Mutating a nanobody against a C_GCAxxG_C_C family protein

The target is a C_GCAxxG_C_C family protein from an Armatimonadota bacterium: MPMSDLNAREIALTRFAEKFNCAEAVLLGLAEANGFKCGCIPRIATGFGGGFAGCGEVCGAVAGAVMALGLKFGRERADDLESKSLVSGKVQSLMDAFQEEFGSVLCVDLTGCVTRTPEGMAEAKARDLHNTFCPKFVAFAAEVTQKMIESE

The starting nanobody, numbered sequentially along its chain, is: QVQLVESGGGLVQAGGSLRLSCAASGFSFTILEGRWYRQAPGKEREWVAAIRFDDGKGYYADSVKGRFTISRDNAKNTVYLQMNSLKPEDTAVYYCNVKIRTSRGRIEHYWGQGTQVTVSA

Modelled complex:
Amino acid sequence: MPMSDLNAREIALTRFAEKFNCAEAVLLGLAEANGFKCGCIPRIATGFGGGFAGCGEVCGAVAGAVMALGLKFGRERADDLESKSLVSGKVQSLMDAFQEEFGSVLCVDLTGCVTRTPEGMAEAKARDLHNTFCPKFVAFAAEVTQKMIESE
Amino acid sequence: QVQLVESGGGLVQAGGSLRLSCAASGFSFTILEGRWYRQAPGKEREWVAAIRFDDGKGYYADSVKGRFTISRDNAKNTVYLQMNSLKPEDTAVYYCNVKIRTSRGRIEHYWGQGTQVTVSA
Repeated sequence: MPMSDLNAREIALTRFAEKFNCAEAVLLGLAEANGFKCGCIPRIATGFGGGFAGCGEVCGAVAGAVMALGLKFGRERADDLESKSLVSGKVQSLMDAFQEEFGSVLCVDLTGCVTRTPEGMAEAKARDLHNTFCPKFVAFAAEVTQKMIESE
Repeated sequence: QVQLVESGGGLVQAGGSLRLSCAASGFSFTILEGRWYRQAPGKEREWVAAIRFDDGKGYYADSVKGRFTISRDNAKNTVYLQMNSLKPEDTAVYYCNVKIRTSRGRIEHYWGQGTQVTVSA
């Protein structure tokens, strides 16, 4: 299927299979599906992989989705309280949906691995988490967020 | 709250075998994954093996592949580690970790207190 026919979820999964991290992949999928253009993409997402560079913090797929919500709905002026409130609500809904679906928003809880450590990296590699486990987070974050973008 | 009880450690000669058990008990939970780690005196803790409870697929650190087998019993909420062809280098305290999903849908990790395995030359 040509890329022009793919939805945000499918594009994000394709980018993840190309070895972008989960934050980069979700940001790319949402940006490409919605025509968001910024020289910052996916560069601003690189540091969020593995829950902030392997620290096991917030799942990178969630972080990438938050960045995409910012590109669509974020404010440019500090006095735009309406946009601030709108984005905050959508991010909170994303966090709640992700928590309900998977039981946590933290990479370490989801995977059991903190990849900045040798033991976490050894397990992640042995299990091939990138290809066998983490795609579901990428898919879900992209899909839920695309629906939020479309409902406006 | 979930509690873990590890057992099966002890003293064994090189080439011997031991079977570790890690039984989880408590209210309303589902085990998603089990793991074994070990820590030798003066060394950092290292990952040994992991198992997914849904399909029983096991994963191993390179240092134990072919000698150790991780398994589980869903009905008993128990993770096992069969250790064969033991070497003095396997001497360590072995720790069980389980990843669970609570009845409220949250992910939690629990650790055992450790069991000593000593392999004499």

All structures and binding outcomes described here are computed predictions, and none has been measured.

What does E33D + Y59N + R101Y do, with one mutation in each of the binder's three CDR loops?

Result: The variant comes out far behind the starting design in the prediction. Originally, binder E33 forms a salt bridge with target R127, and binder Y59 rests against that same arginine. Binder R101 hydrogen-bonds to the backbone of target E100 and E101 and lies against target F102. The variant cannot be placed reliably on the target, and no single mutation can be blamed. The starting design remains the baseline.

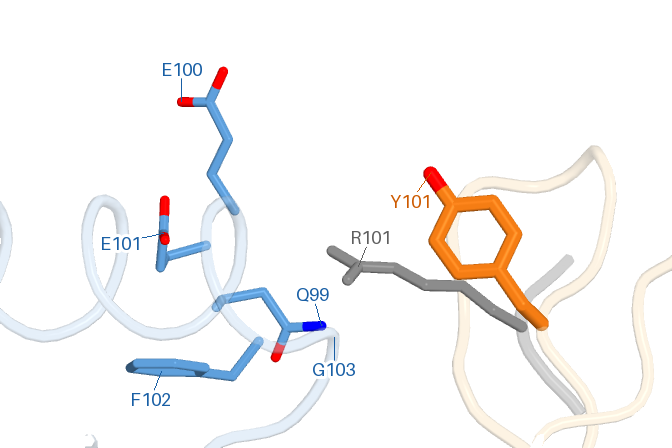
R101Y, with the variant laid onto the baseline pose, shows the old side chain in gray, the new one in orange and target Q99 to G103 in blue. Throughout, dashed lines are the polar contacts of just the one model drawn; the description keeps to bonds found in a majority of the models.

What happens with R35G, which removes a long, positive side chain from CDR1?

Result: It is predicted to impair binding severely. Binder R35 hydrogen-bonds to the backbone of target T111, presses against target G112 and E123, and forms a salt bridge with that glutamate. With glycine, no dependable binding arrangement emerges. The arginine's contacts appear to outweigh any repulsion from nearby target R127.

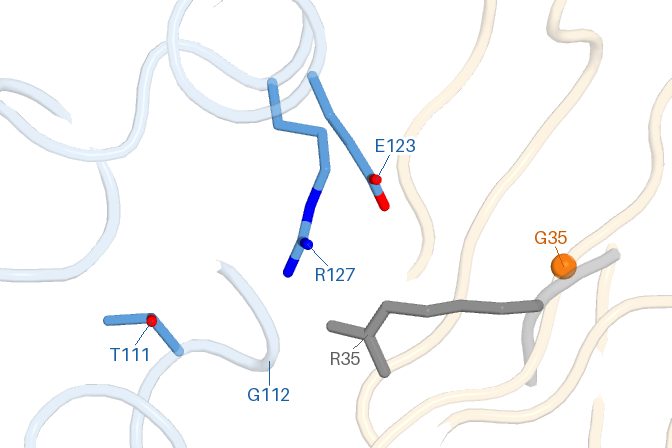
R35G is shown with target T111, G112, E123 and R127.

How does R35E + Y59T + R106H fare, with the charge at position 35 reversed?

Result: The modelled interface deteriorates sharply, leaving the binder's placement uncertain. Glutamate might suit target R127, but it would also face target E123, the arginine's former partner. Threonine removes the CDR2 ring that covers target R127, while binder R106 in CDR3 has only marginal contacts to lose. Losing R35 is a plausible cause, though it is not isolated here.

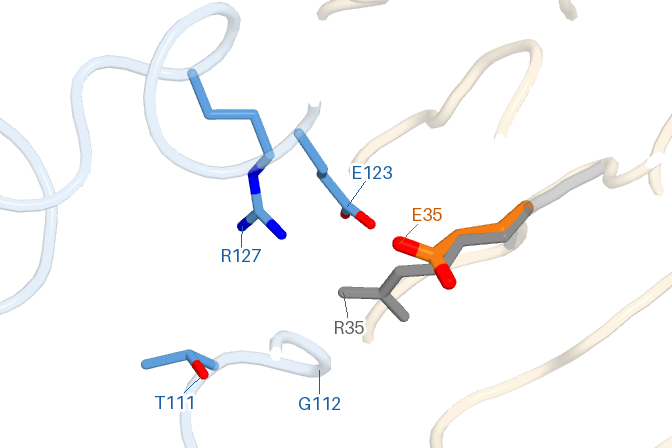
R35E is overlaid on the baseline pose near target T111, E123 and R127.

Does it matter if I31V trims a methyl group from CDR1?

Result: The variant comes out ahead in the prediction and becomes the baseline. Neither isoleucine nor valine keeps a consistent contact with the target, so the contacts do not explain the gain.

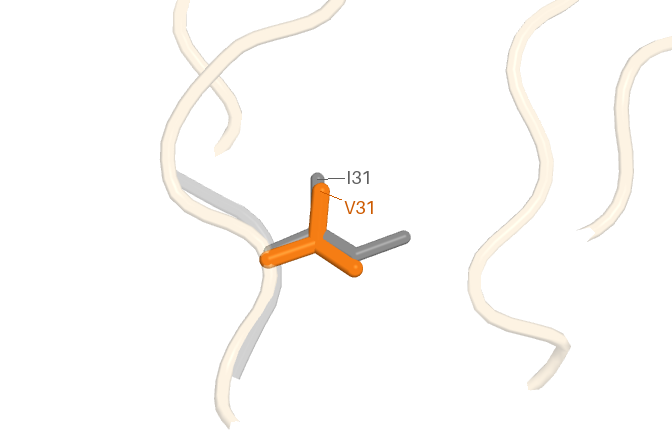
I31V is shown with no target residue close enough to draw.

What follows from R35S + G105V + I107P, which alters CDR1 and CDR3 together?

Result: The combination is predicted to be very harmful and yields no trustworthy complex. Serine lacks the reach and charge of R35. Binder I107 normally makes a backbone-to-backbone hydrogen bond with target G103 and nestles against target G103, S104 and D109. Proline has no backbone NH and restricts the chain, so it may disrupt that pairing. Valine adds bulk where binder G105 just grazes target Q99 and G103. These effects cannot be separated.

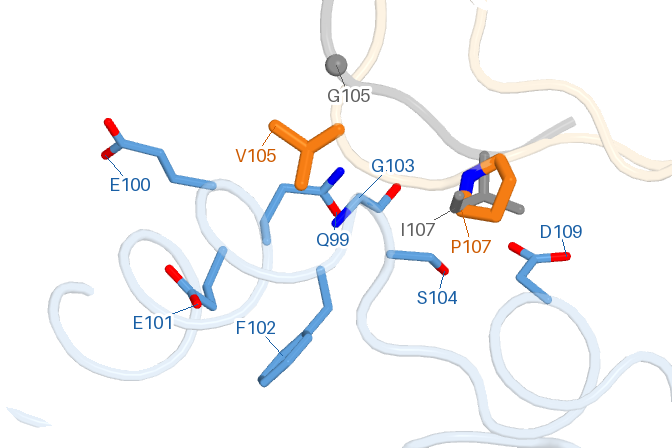
I107P and G105V are overlaid on the baseline pose beside target Q99 to S104 and D109.

What about K99R, which exchanges one positive CDR3 residue for another?

Result: It falls far behind the baseline in the prediction. Binder K99 hydrogen-bonds to the backbone of target L110, and arginine keeps that bond while also reaching the backbone of target D109. Elsewhere, however, binder R35 moves its hydrogen bond from target T111 to G112 and stops packing against target E123, and binder framework residue R45 loses its salt bridge with target E119. The larger side chain seems to gain a local bond by disturbing the wider fit.

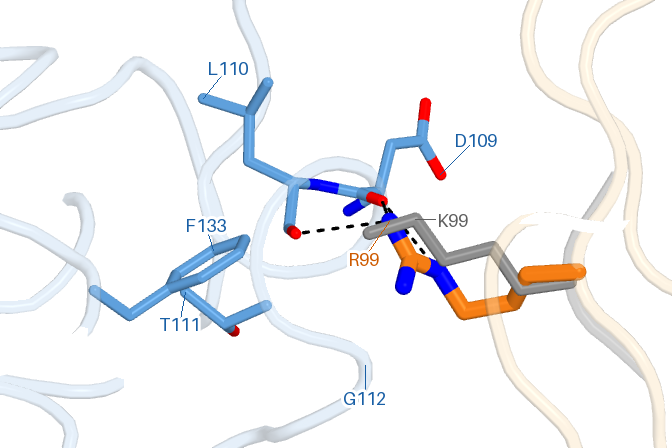
K99R is shown with target D109 to G112 and F133.

How does the binder respond to A50V + R52L + R101G, which makes CDR2 more hydrophobic and removes a CDR3 side chain?

Result: The modelled interface improves, and all three mutations enter the baseline. Binder A50 hardly reaches target E123 and R127, whereas valine sits against both, plausibly using the hydrocarbon stretches of these charged side chains. Binder position 52 only brushes target R127 before and after. Glycine gives up the contacts of R101 with target E100, E101 and F102. This variant alone cannot show which mutation deserves credit.

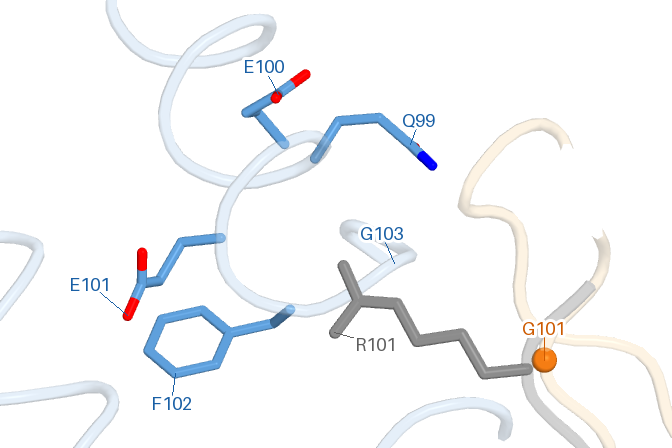
R101G is shown beside target Q99 to G103.

What if V50A alone returns that CDR2 position to alanine?

Result: The reversal is predicted to impair binding, so valine stays. Close contact with target E123 and R127 dwindles to a light touch on E123. This isolates a benefit of valine, which probably fills space against the target helix that alanine leaves open.

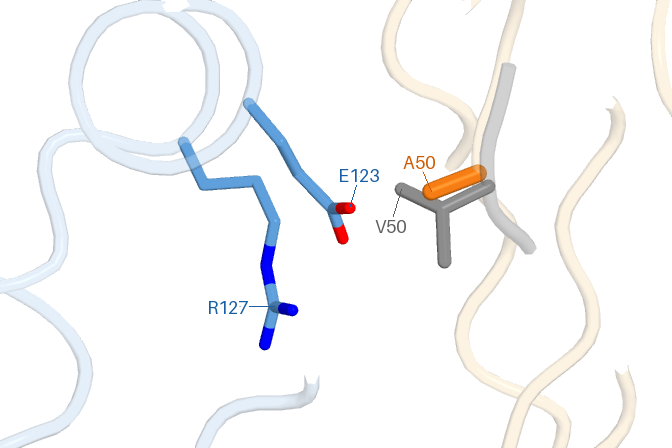
V50A is shown with target E123 and R127.

Where does E33D + V50A + L52R land, restoring the original CDR2 and shortening a CDR1 acid?

Result: It lands far behind in the prediction, with no reliable position on the target. In this baseline, binder E33 only skims target T111 and R127, and binder L52 is likewise at the edge of R127. V50A alone costs less, which suggests that the shorter acid, the returning positive charge or both add to the loss.

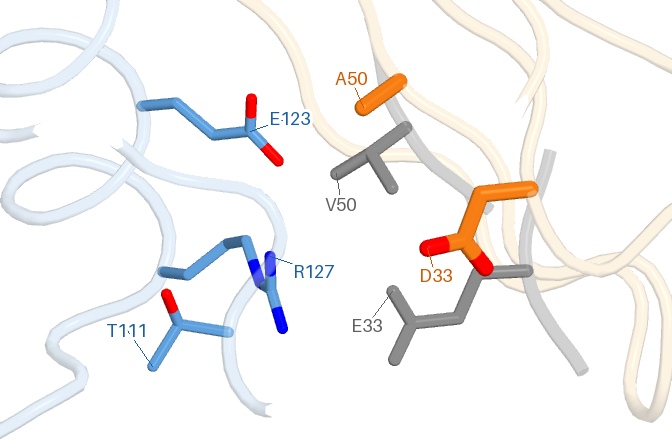
V50A and E33D appear with target T111, E123 and R127.

What is the effect of Y59F, which takes the hydroxyl off a CDR2 ring?

Result: It is predicted to be harmless but offers no clear gain, and the baseline keeps tyrosine. Both rings lie against target R127, suggesting that this contact relies on the aromatic surface and needs little from the hydroxyl.

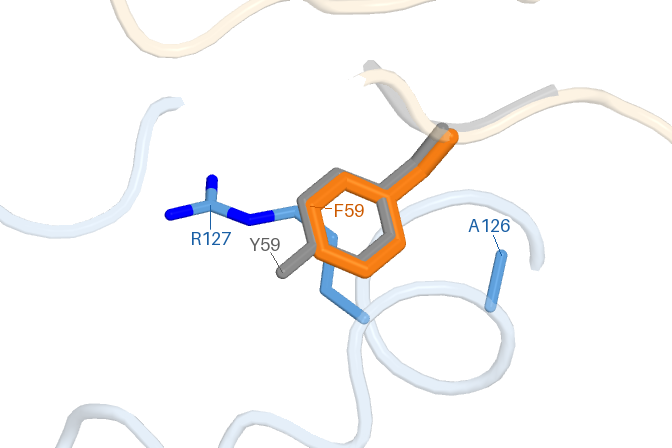
Y59F is shown beside target A126 and R127.

How does R35K + G105E + I107A compare, keeping a positive charge at position 35 while changing CDR3?

Result: Predicted binding is greatly impaired, and the complex has no well-defined arrangement. Lysine lacks the broad, flat group that lets arginine donate hydrogen bonds in several directions, so it may not serve both target T111 and E123. Alanine removes most of the side chain lying against target G103 and D109, and glutamate adds charge near target Q99. With three mutations at once, lysine itself cannot be judged.

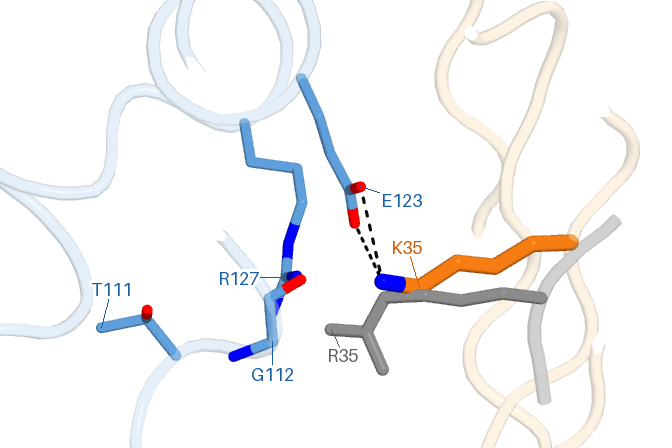
R35K is shown with target T111, G112, E123 and R127.

What happens when G101R puts the original arginine back into CDR3?

Result: It is predicted to improve binding and joins the baseline. Glycine makes no lasting contact, while arginine hydrogen-bonds to the backbone of target E100, in an acidic stretch that should suit a positive charge. The earlier gain from A50V + R52L + R101G therefore probably comes despite the glycine.

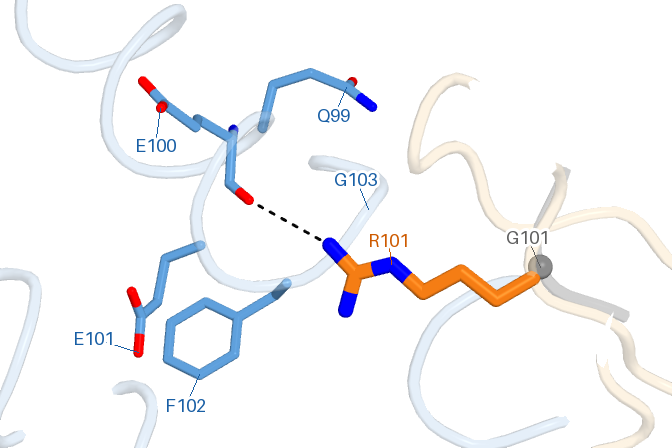
G101R is shown beside target Q99 to G103.

What does R35E + L52D + G105D do, placing an acid in each CDR?

Result: The modelled interface deteriorates badly, and the binder finds no convincing placement. The arginine that links to target T111 and E123 is gone again. Binder L52 and G105 have only faint contacts to lose, with target R127 and G103 respectively, but added negative charge may be unwelcome on this largely acidic surface.

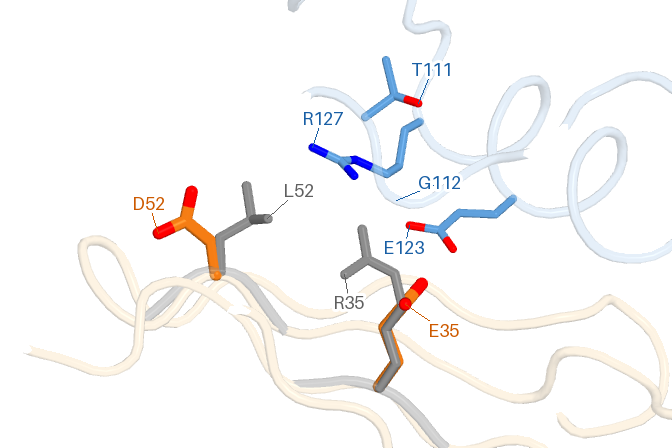
R35E and L52D are overlaid on the baseline pose near target T111, E123 and R127.

And R106L, which trades a charged CDR3 side chain for a hydrophobic one?

Result: The variant comes out behind in the prediction. Leucine settles against target Q99, where arginine merely brushes target Q99 and G103. The closer contact does not explain the loss, although giving up a positive charge near the target's acidic residues may contribute.

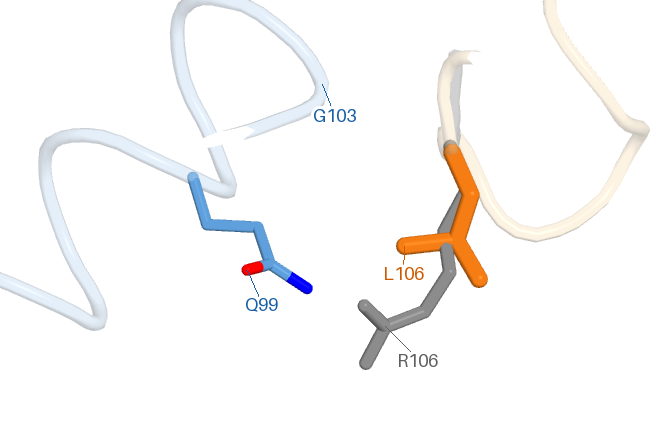
R106L is shown with target Q99 and G103.

How does K99G fare, leaving no side chain at this CDR3 position?

Result: It is predicted to be highly harmful. The hydrogen bond to the backbone of target L110 disappears. So do the salt bridge that binder E33 makes with target R127 in this baseline and the bond from binder R101 to target E100. Since both glycine and arginine disturb contacts elsewhere, lysine appears to be well sized to hold the binder in position.

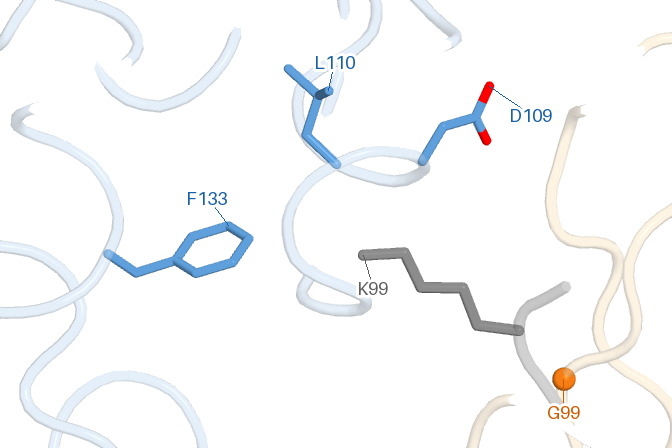
K99G is shown with target D109, L110 and F133.

What comes of V50I + G105R + R106Y, which enlarges a CDR2 side chain and shifts a CDR3 charge by one position?

Result: The modelled interface deteriorates, and the baseline stands. Binder R105 gains a salt bridge and packing with target E100, and its backbone hydrogen-bonds to target Q99. Binder I107 also gains contact with target L110. However, binder I50 rests against target R127 without valine's packing on E123, and binder framework residue W47 loses its packing with target E119 and its hydrogen bond to target E123. Binder R101 switches its bond from the backbone of target E100 to F102. The losses seem to outweigh the gains, though no one mutation is isolated.

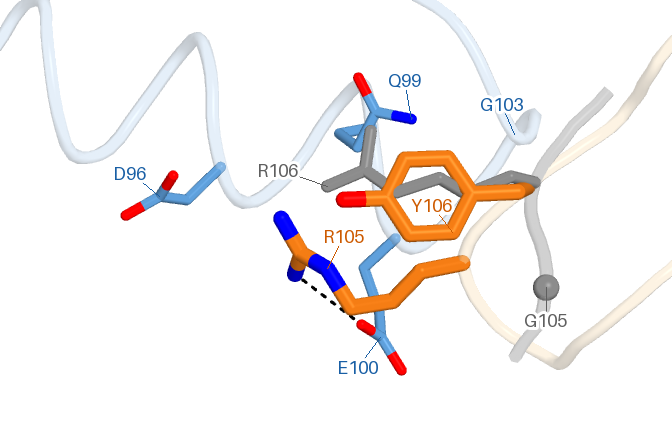
G105R and R106Y appear with target D96, Q99, E100 and G103.

The best design overall carries I31V + A50V + R52L and comes out far ahead of the start in the prediction, with a confidently modelled interface: QVQLVESGGGLVQAGGSLRLSCAASGFSFTVLEGRWYRQAPGKEREWVAVILFDDGKGYYADSVKGRFTISRDNAKNTVYLQMNSLKPEDTAVYYCNVKIRTSRGRIEHYWGQGTQVTVSA

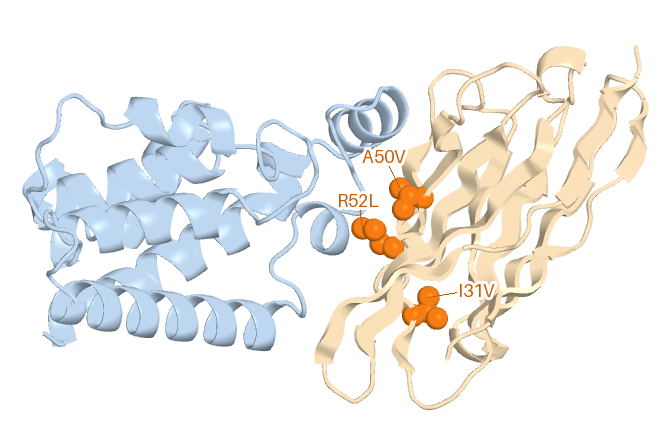
The whole final complex shows the target in pale blue and the binder in pale orange, with the side chains from I31V + A50V + R52L as orange spheres.

The predictions favor a binder that offers this target's backbone and acidic side chains precisely placed positive groups. Binder position 35 favors arginine, bridging target T111 and E123, and every variant that replaces it falls far behind. Position 99 favors lysine for the backbone of target L110, and position 101 favors arginine for that of target E100. Binder I107 pairs its backbone with target G103, and binder H109 bonds to the backbone of target D109, though neither is tested alone.

Along the target helix from E119 to R127, the predictions favor snug hydrophobic and aromatic contact: valine at binder position 50, and tyrosine or phenylalanine at 59. Binder framework residues Y37 and W47 extend this surface, flanked by salt bridges from binder R45 to target E119 and binder E33 to target R127. Binder V31 helps for no visible reason, R106 is preferred to leucine, and L52 has no separately established benefit. The predictions argue against shrinking or enlarging K99, against the tested combinations that add acids, and against winning new local contacts at the expense of those already in place.